How does a helix hold on to a surface that is greasy in the middle and charged at the edges? This site, on a DUF2116 family Zn-ribbon domain-containing protein from Bacteroidota, is a set of strands and loops where leucines and tyrosines lie among lysines and small polar residues. A binder has to cover the hydrocarbon without depriving the polar groups of partners.

The target sequence: MEPKTCLHCSKELVGRADKKFCDNQCRNEYNNTQNGTSNNYIRKVNRIIKMNRNILAELTPKDKSIKVTQKELTKLGFSFEYFTNTYTTKAEKTYFFCYEYGYLDLGSNYFALVYNKSYFEEK

The starting design, a 67-residue helical minibinder: SSAEILEILKYRMRRVVADPNISAATKLIRLRNLKDIAKRNLNEKDFDKFMDEFARLYVRTLRAYDQ

Here is the predicted structure of the unmutated complex.
């Protein structure tokens, strides 16, 4: 039979069946650790999206679209898993954006890269 | 030859986009059809060159259709 233990320090708990922590200090430290873990994950994802944006920015002129292959993007470390938002045209084609730079699937493992001229307007 | 087909297909794309009597929606369809023809008939090097022009014209036409 396993004794009920504090979620933070693992010491045996005495008292109510729903007790989870030795005291307020253990509760606060546990909550701070959980928040730190979540924040680390959020920062990791933000770094990936920023890296994606920087890859697109290196390739994309601000005054025209350009073509790249999926292999070129992947070779540079681009991740198709994360983006900030999408825009779907009237023709039902969807641009994916990492901040002000976007990519559009052209088929045959080709993408068009674009710059959103309006991105910084109304900030 | 692949190179001759490439120049013909690039010319056809430009004609489609420039035609004032064709709607933007129809232009998009015809451009996609030209891409399918290019994929079947061009070698990889020439298809890559075709896709340079295709991407530029397709995005321009998408933008025009949204307006």

The binder lays its third helix across the site, from Phe47 near the target's Tyr110 to Asp66 near the target's Lys90, with the second helix alongside. All structures and binding effects here are model predictions, and experiments might show something different. Each mutant is made from, and compared with, the best design so far, called the template.

Phe47Asp replaces a binder ring that rests against the target's Ser108 and Tyr110. The calculation strongly disfavors it, and no reliable bound structure emerges. A short, charged side chain probably cannot cover the tyrosine as the ring does.

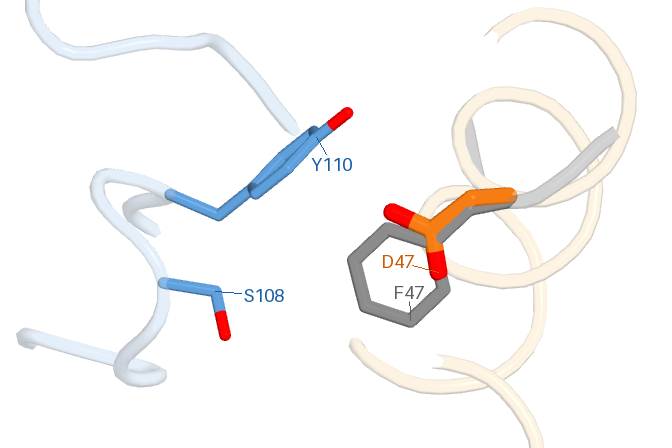
Phe47Asp, overlaid on the template's pose, by target Ser108 and Tyr110, with the old side chain gray, the new one orange and target residues blue. The close-ups each come from a single predicted structure, whose polar contacts are dashed; the text counts only contacts that most of the models share.

Near the other end of the helix, Tyr65Leu alters a residue lying against the target's Lys90 and Ala91. Predicted affinity hardly moves. Leucine touches the same pair, so the ring and hydroxyl seem dispensable, although binder Asp66 loses a backbone hydrogen bond to Lys90.

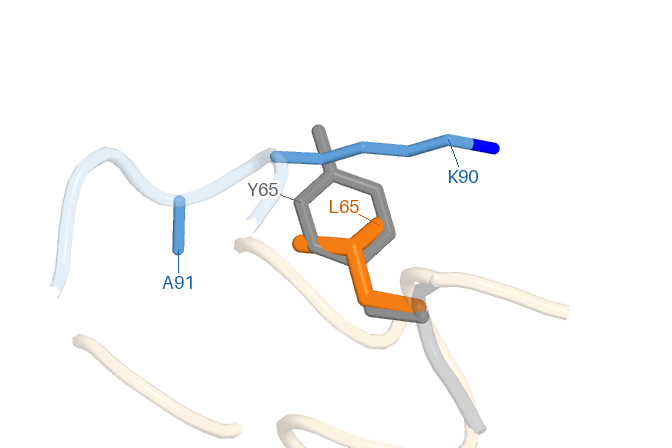
Tyr65Leu beside target Lys90 and Ala91.

Leu62Glu puts an acid where leucine contacts the target's Lys93 and Tyr95. This mutant is predicted to bind better and becomes the template. Glutamate stays against Lys93 and hydrogen-bonds to target Thr89 and Tyr95, while binder Gln67 gains a backbone hydrogen bond to Lys90. A carboxylate plausibly suits this cluster of hydroxyls next to a positive charge.

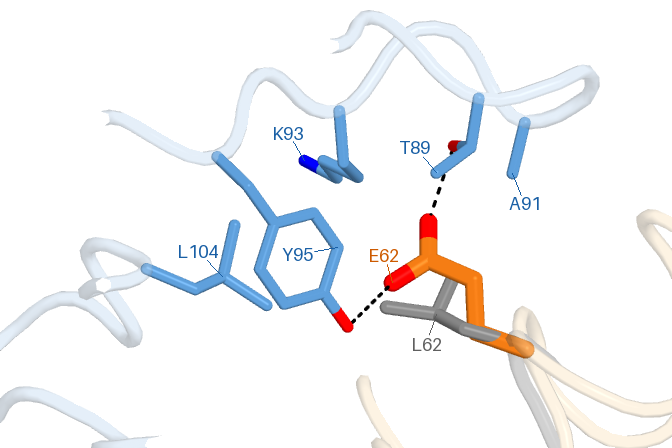
Leu62Glu with target Thr89, Lys93 and Tyr95.

The binder's Ala55 sits against the target's Lys67, and Ala55Asn makes it larger and polar. Predicted affinity falls sharply. The complex can no longer be modelled with confidence, perhaps because the helix lies too close here to admit an amide.

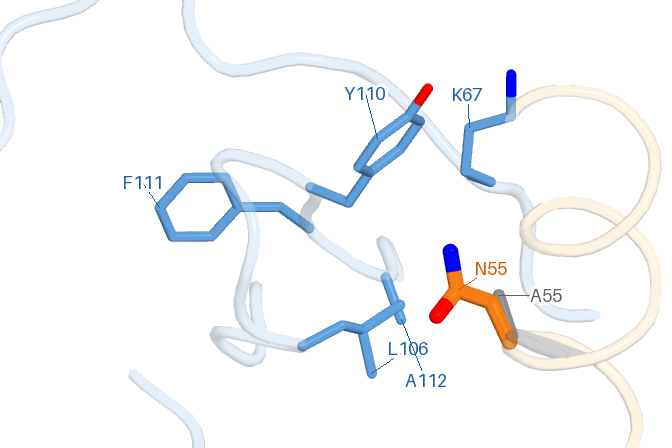
Ala55Asn, overlaid on the template's pose, near target Lys67, Leu106 and Ala112.

Asp52Ser removes an acid that leans on the same target lysine and forms a salt bridge with it. The calculation is essentially indifferent. Serine hydrogen-bonds to Lys67 instead, and the salt bridge from binder Asp48 remains, which may make a second one unnecessary.

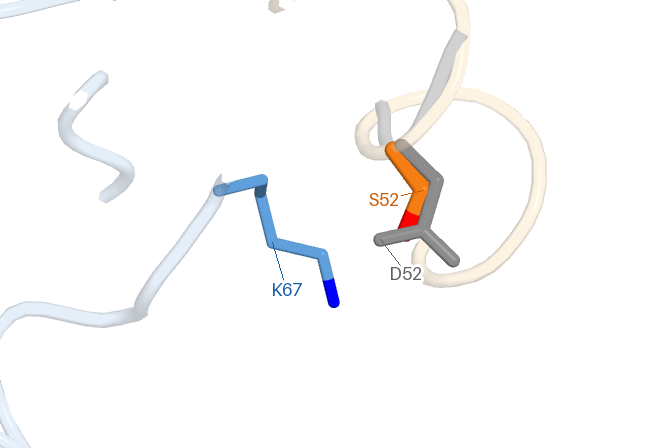
Asp52Ser next to target Lys67.

Met51Leu swaps one hydrophobic side chain for another at a position touching target Lys67, Leu106 and Tyr110. It is predicted to destabilize the complex severely. Leucine no longer reaches Leu106, and binder Phe47 loses contact with Ser108; a new backbone hydrogen bond from binder Ala55 to Ser65 does not compensate. Methionine's long, unbranched chain probably fits a space that branched leucine cannot.

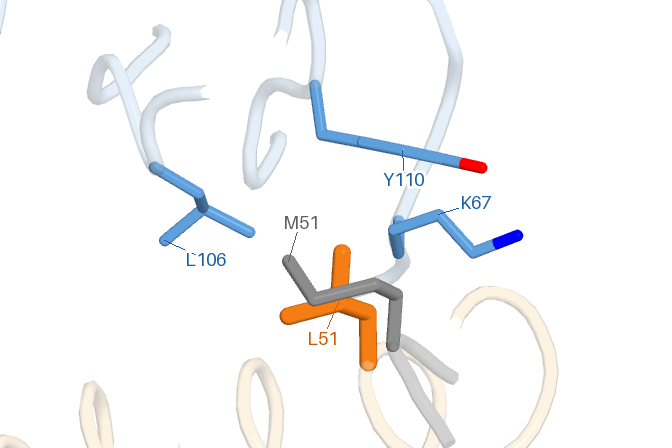
Met51Leu among target Lys67, Leu106 and Tyr110.

Tyr58Val shrinks a binder residue that lies on the target's Leu104. Predicted binding stays about level. Valine only grazes Leu104 and Leu106, and the hydrogen bonds from binder Glu62 to Thr89 and Gln67 to Lys90 disappear. Apparently neither these bonds nor the ring contribute much.

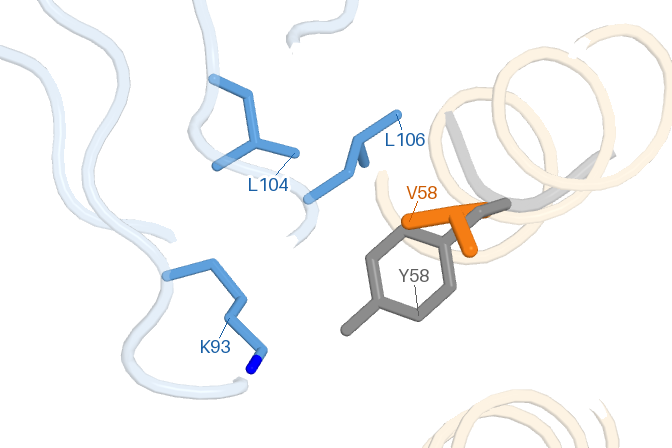
Tyr58Val near target Lys93, Leu104 and Leu106.

On the second helix, Lys39Ser shortens a side chain that just brushes the target's Ser108. The computed effect is negligible. Serine makes no lasting contact, while binder Lys35 settles against target Gly107. There was probably little to lose at this edge.

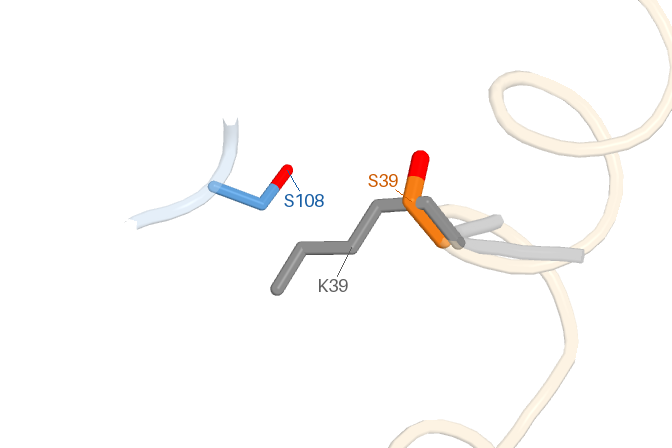
Lys39Ser near target Ser108.

Asp48Glu, Ala55Pro and Val59Ile arrive together. In the template, Asp48 forms a salt bridge with target Lys67 and a hydrogen bond with Tyr110, Ala55 touches Lys67, and Val59 touches Ser65. The combination is predicted to bind much worse, with no dependable placement of the binder. Proline is a natural suspect because it disrupts helical hydrogen bonding, but the three effects cannot be separated.

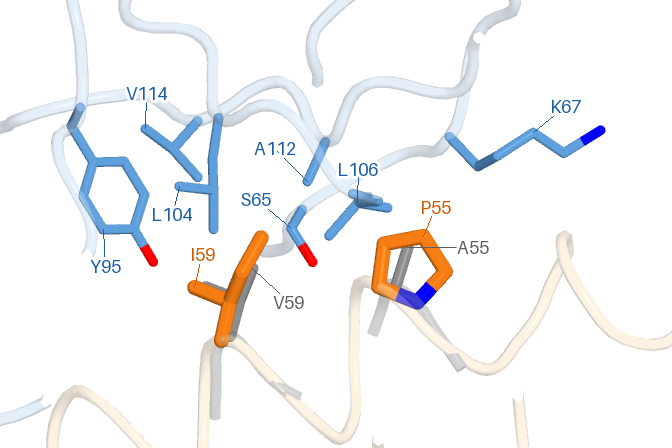
Val59Ile and Ala55Pro, overlaid on the template's pose, near target Ser65, Lys67 and Val114.

Phe47Gln tries a neutral polar residue in place of the ring that meets target Ser108 and Tyr110. Predicted affinity drops steeply. Glutamine scarcely reaches Tyr110, and binder Asp48 loses its hydrogen bond to that tyrosine, amid other shifts in contacts. Taken with the aspartate mutant, this suggests that the loss of the hydrophobic ring matters whether or not a charge replaces it.

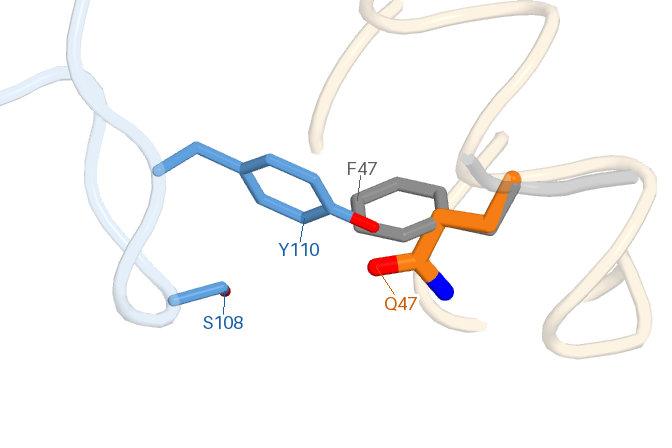
Phe47Gln by target Ser108 and Tyr110.

Ala55His places a ring where the binder's methyl group meets target Lys67. It is heavily disfavored by the calculation, which finds no convincing bound arrangement. Histidine and asparagine are both bigger and more polar than alanine, so crowding or a buried polar group could explain both results.

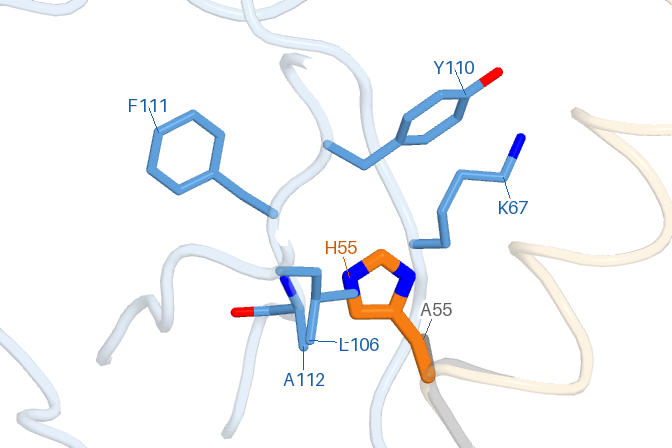
Ala55His, overlaid on the template's pose, near target Lys67, Leu106 and Ala112.

Glu62Gln keeps the shape but removes the charge of a residue that hydrogen-bonds to target Thr89 and Tyr95 and lies against Lys93. The change is predicted to diminish binding greatly, and the binder's position becomes uncertain. Charge alone cannot be the explanation, since neutral leucine also gives a modelled complex. Perhaps the amide offers neither glutamate's attraction to the lysine nor leucine's hydrophobic surface.

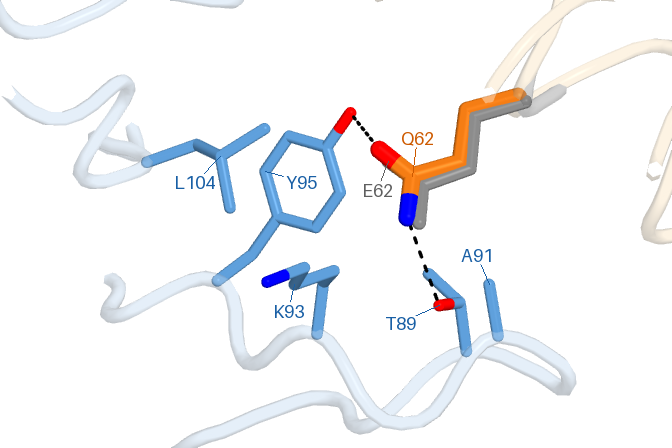
Glu62Gln, overlaid on the template's pose, with target Thr89, Lys93 and Tyr95.

Lys35Met, on the second helix, replaces a lysine that hydrogen-bonds to the backbone of target Leu106. Predicted affinity rises, and this mutant is the new template. Methionine lies against Gly107, binder Arg32 takes over the bond to the Leu106 backbone, and binder Lys39 closes on Ser108. The likely benefit is that methionine covers the exposed glycine while the backbone still has a partner.

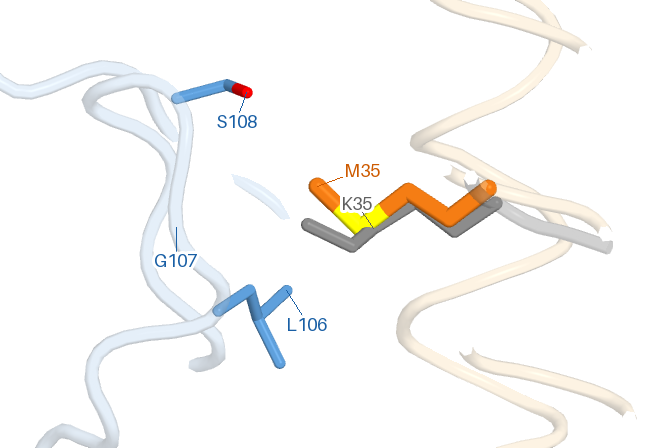
Lys35Met beside target Leu106, Gly107 and Ser108.

Another mutant combines Ile5Arg, Arg56Glu and Glu62Leu. Ile5, on the first helix, has no persistent target contact, Arg56 skims target Ser65, and Glu62 contacts Thr89, Lys93 and Tyr95. The set is predicted to boost binding, and all three changes enter the template. Arg5 stays clear of the target, Glu56 still skims Ser65, and the restored Leu62 touches only Lys93, while binder Asp66 loses its packing against Tyr87. These contacts do not explain the gain, and no single change can be credited.

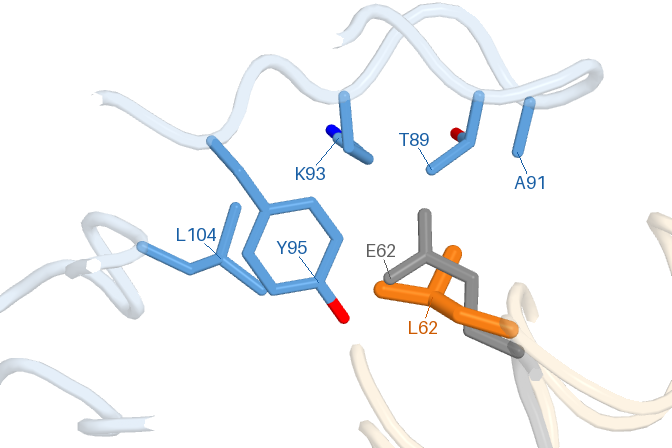
Glu62Leu with target Thr89, Lys93 and Tyr95.

Asp52Trp exchanges the acid paired with target Lys67 for a large aromatic. The mutant is predicted to bind worse. Tryptophan touches Ile66 and Lys67 of the target, but the salt bridge goes, and Lys67 also loses a backbone hydrogen bond with binder Asp48 and its contact with Met51. Since serine is tolerated, bulk that disturbs the neighbors is a likelier cause than lost charge.

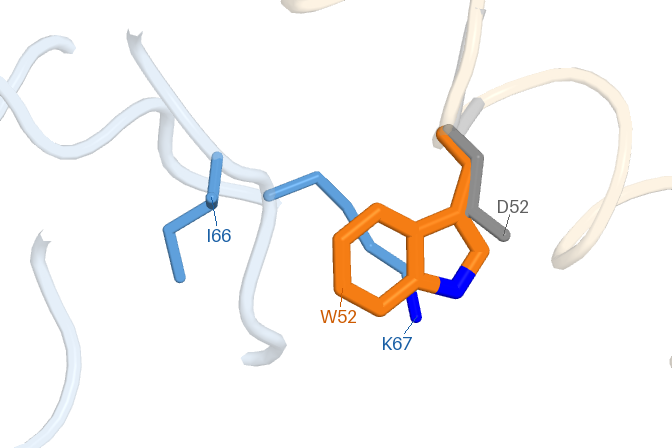
Asp52Trp against target Ile66 and Lys67.

Leu28Phe enlarges a second-helix residue that only just reaches the target's Ala91. The calculation disfavors it. The ring now rests on Ala91, and binder Asp66 regains its packing against Tyr87, so the contacts give no clear reason for the decline.

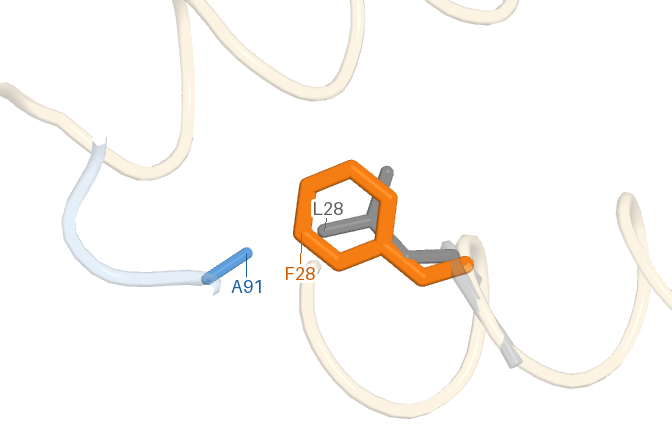
Leu28Phe near target Ala91.

Leu28Ala trims that same leucine, with its faint contact to target Ala91. Predicted affinity is practically unchanged. Alanine has no regular contact with the target, and binder Leu62 picks up one with Thr89. Touching Ala91 from this position appears to be worth little.

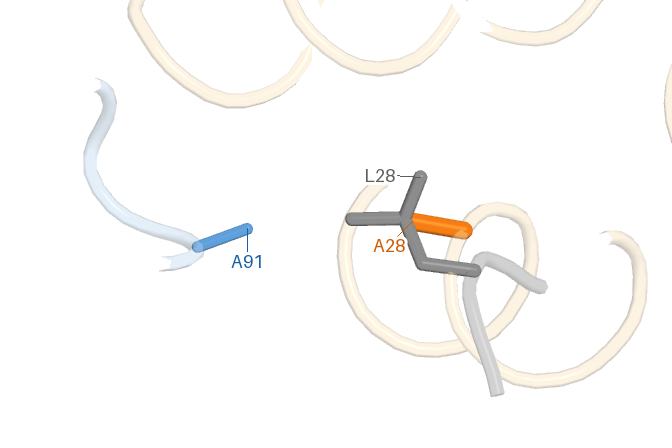
Leu28Ala near target Ala91.

Tyr58Glu introduces a charge where the binder's ring now lies across target Leu104 and Leu106. It is predicted neither to stabilize nor to destabilize the complex appreciably. Glutamate keeps the Leu106 contact, presumably through its methylene groups, and binder Lys39 gains a hydrogen bond to Ser108. As with valine, the ring seems optional, and the template stays as it is.

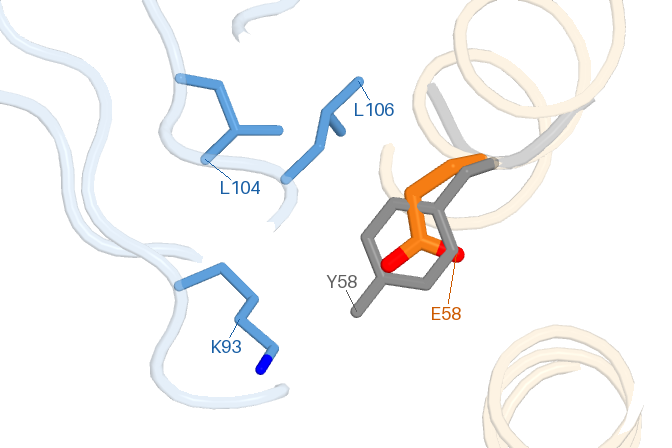
Tyr58Glu near target Lys93, Leu104 and Leu106.

The best design overall is therefore the template carrying Ile5Arg, Lys35Met and Arg56Glu, with position 62 back at its original leucine. It is predicted to bind far better than the starting design, and its interface is modelled with confidence.

Its sequence: SSAERLEILKYRMRRVVADPNISAATKLIRLRNLMDIAKRNLNEKDFDKFMDEFAELYVRTLRAYDQ

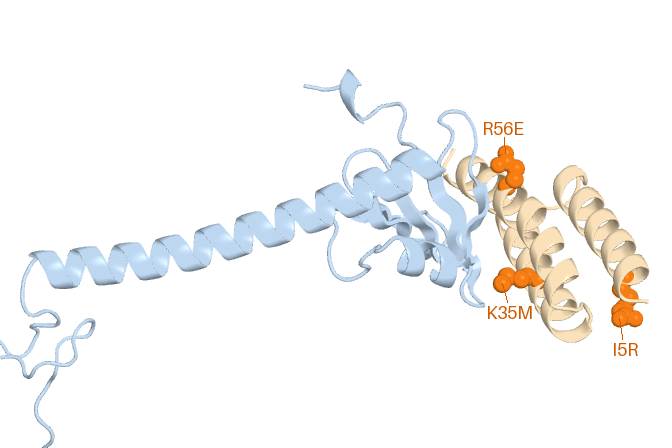
The final complex, with the target pale blue, the binder pale orange and side chains that differ from the start as orange spheres.

For this target, the predictions favor a closely fitted stretch of helix against Lys67, Leu106 and Tyr110. On the binder, that means a hydrophobic ring at 47, a flexible methionine at 51 and a small alanine at 55. Polar residues at 47, leucine at 51 and larger polar residues at 55 are all predicted to cost a great deal of affinity. On the second helix, methionine at 35 is favored over lysine for covering the target's Gly107.

Around this core, the modelled binder pairs Asp48 with target Lys67 and Tyr110, and Asp66 with Tyr87 and Lys90, though neither acid is tested alone. The calculation accepts glutamate or leucine at 62, facing target Lys93, but strongly disfavors glutamine. Binder positions 39, 58 and 65 tolerate the substitutions tried, and 28 and 52 can shrink, but the predictions advise against large aromatics at those two, even when they add contact with the target.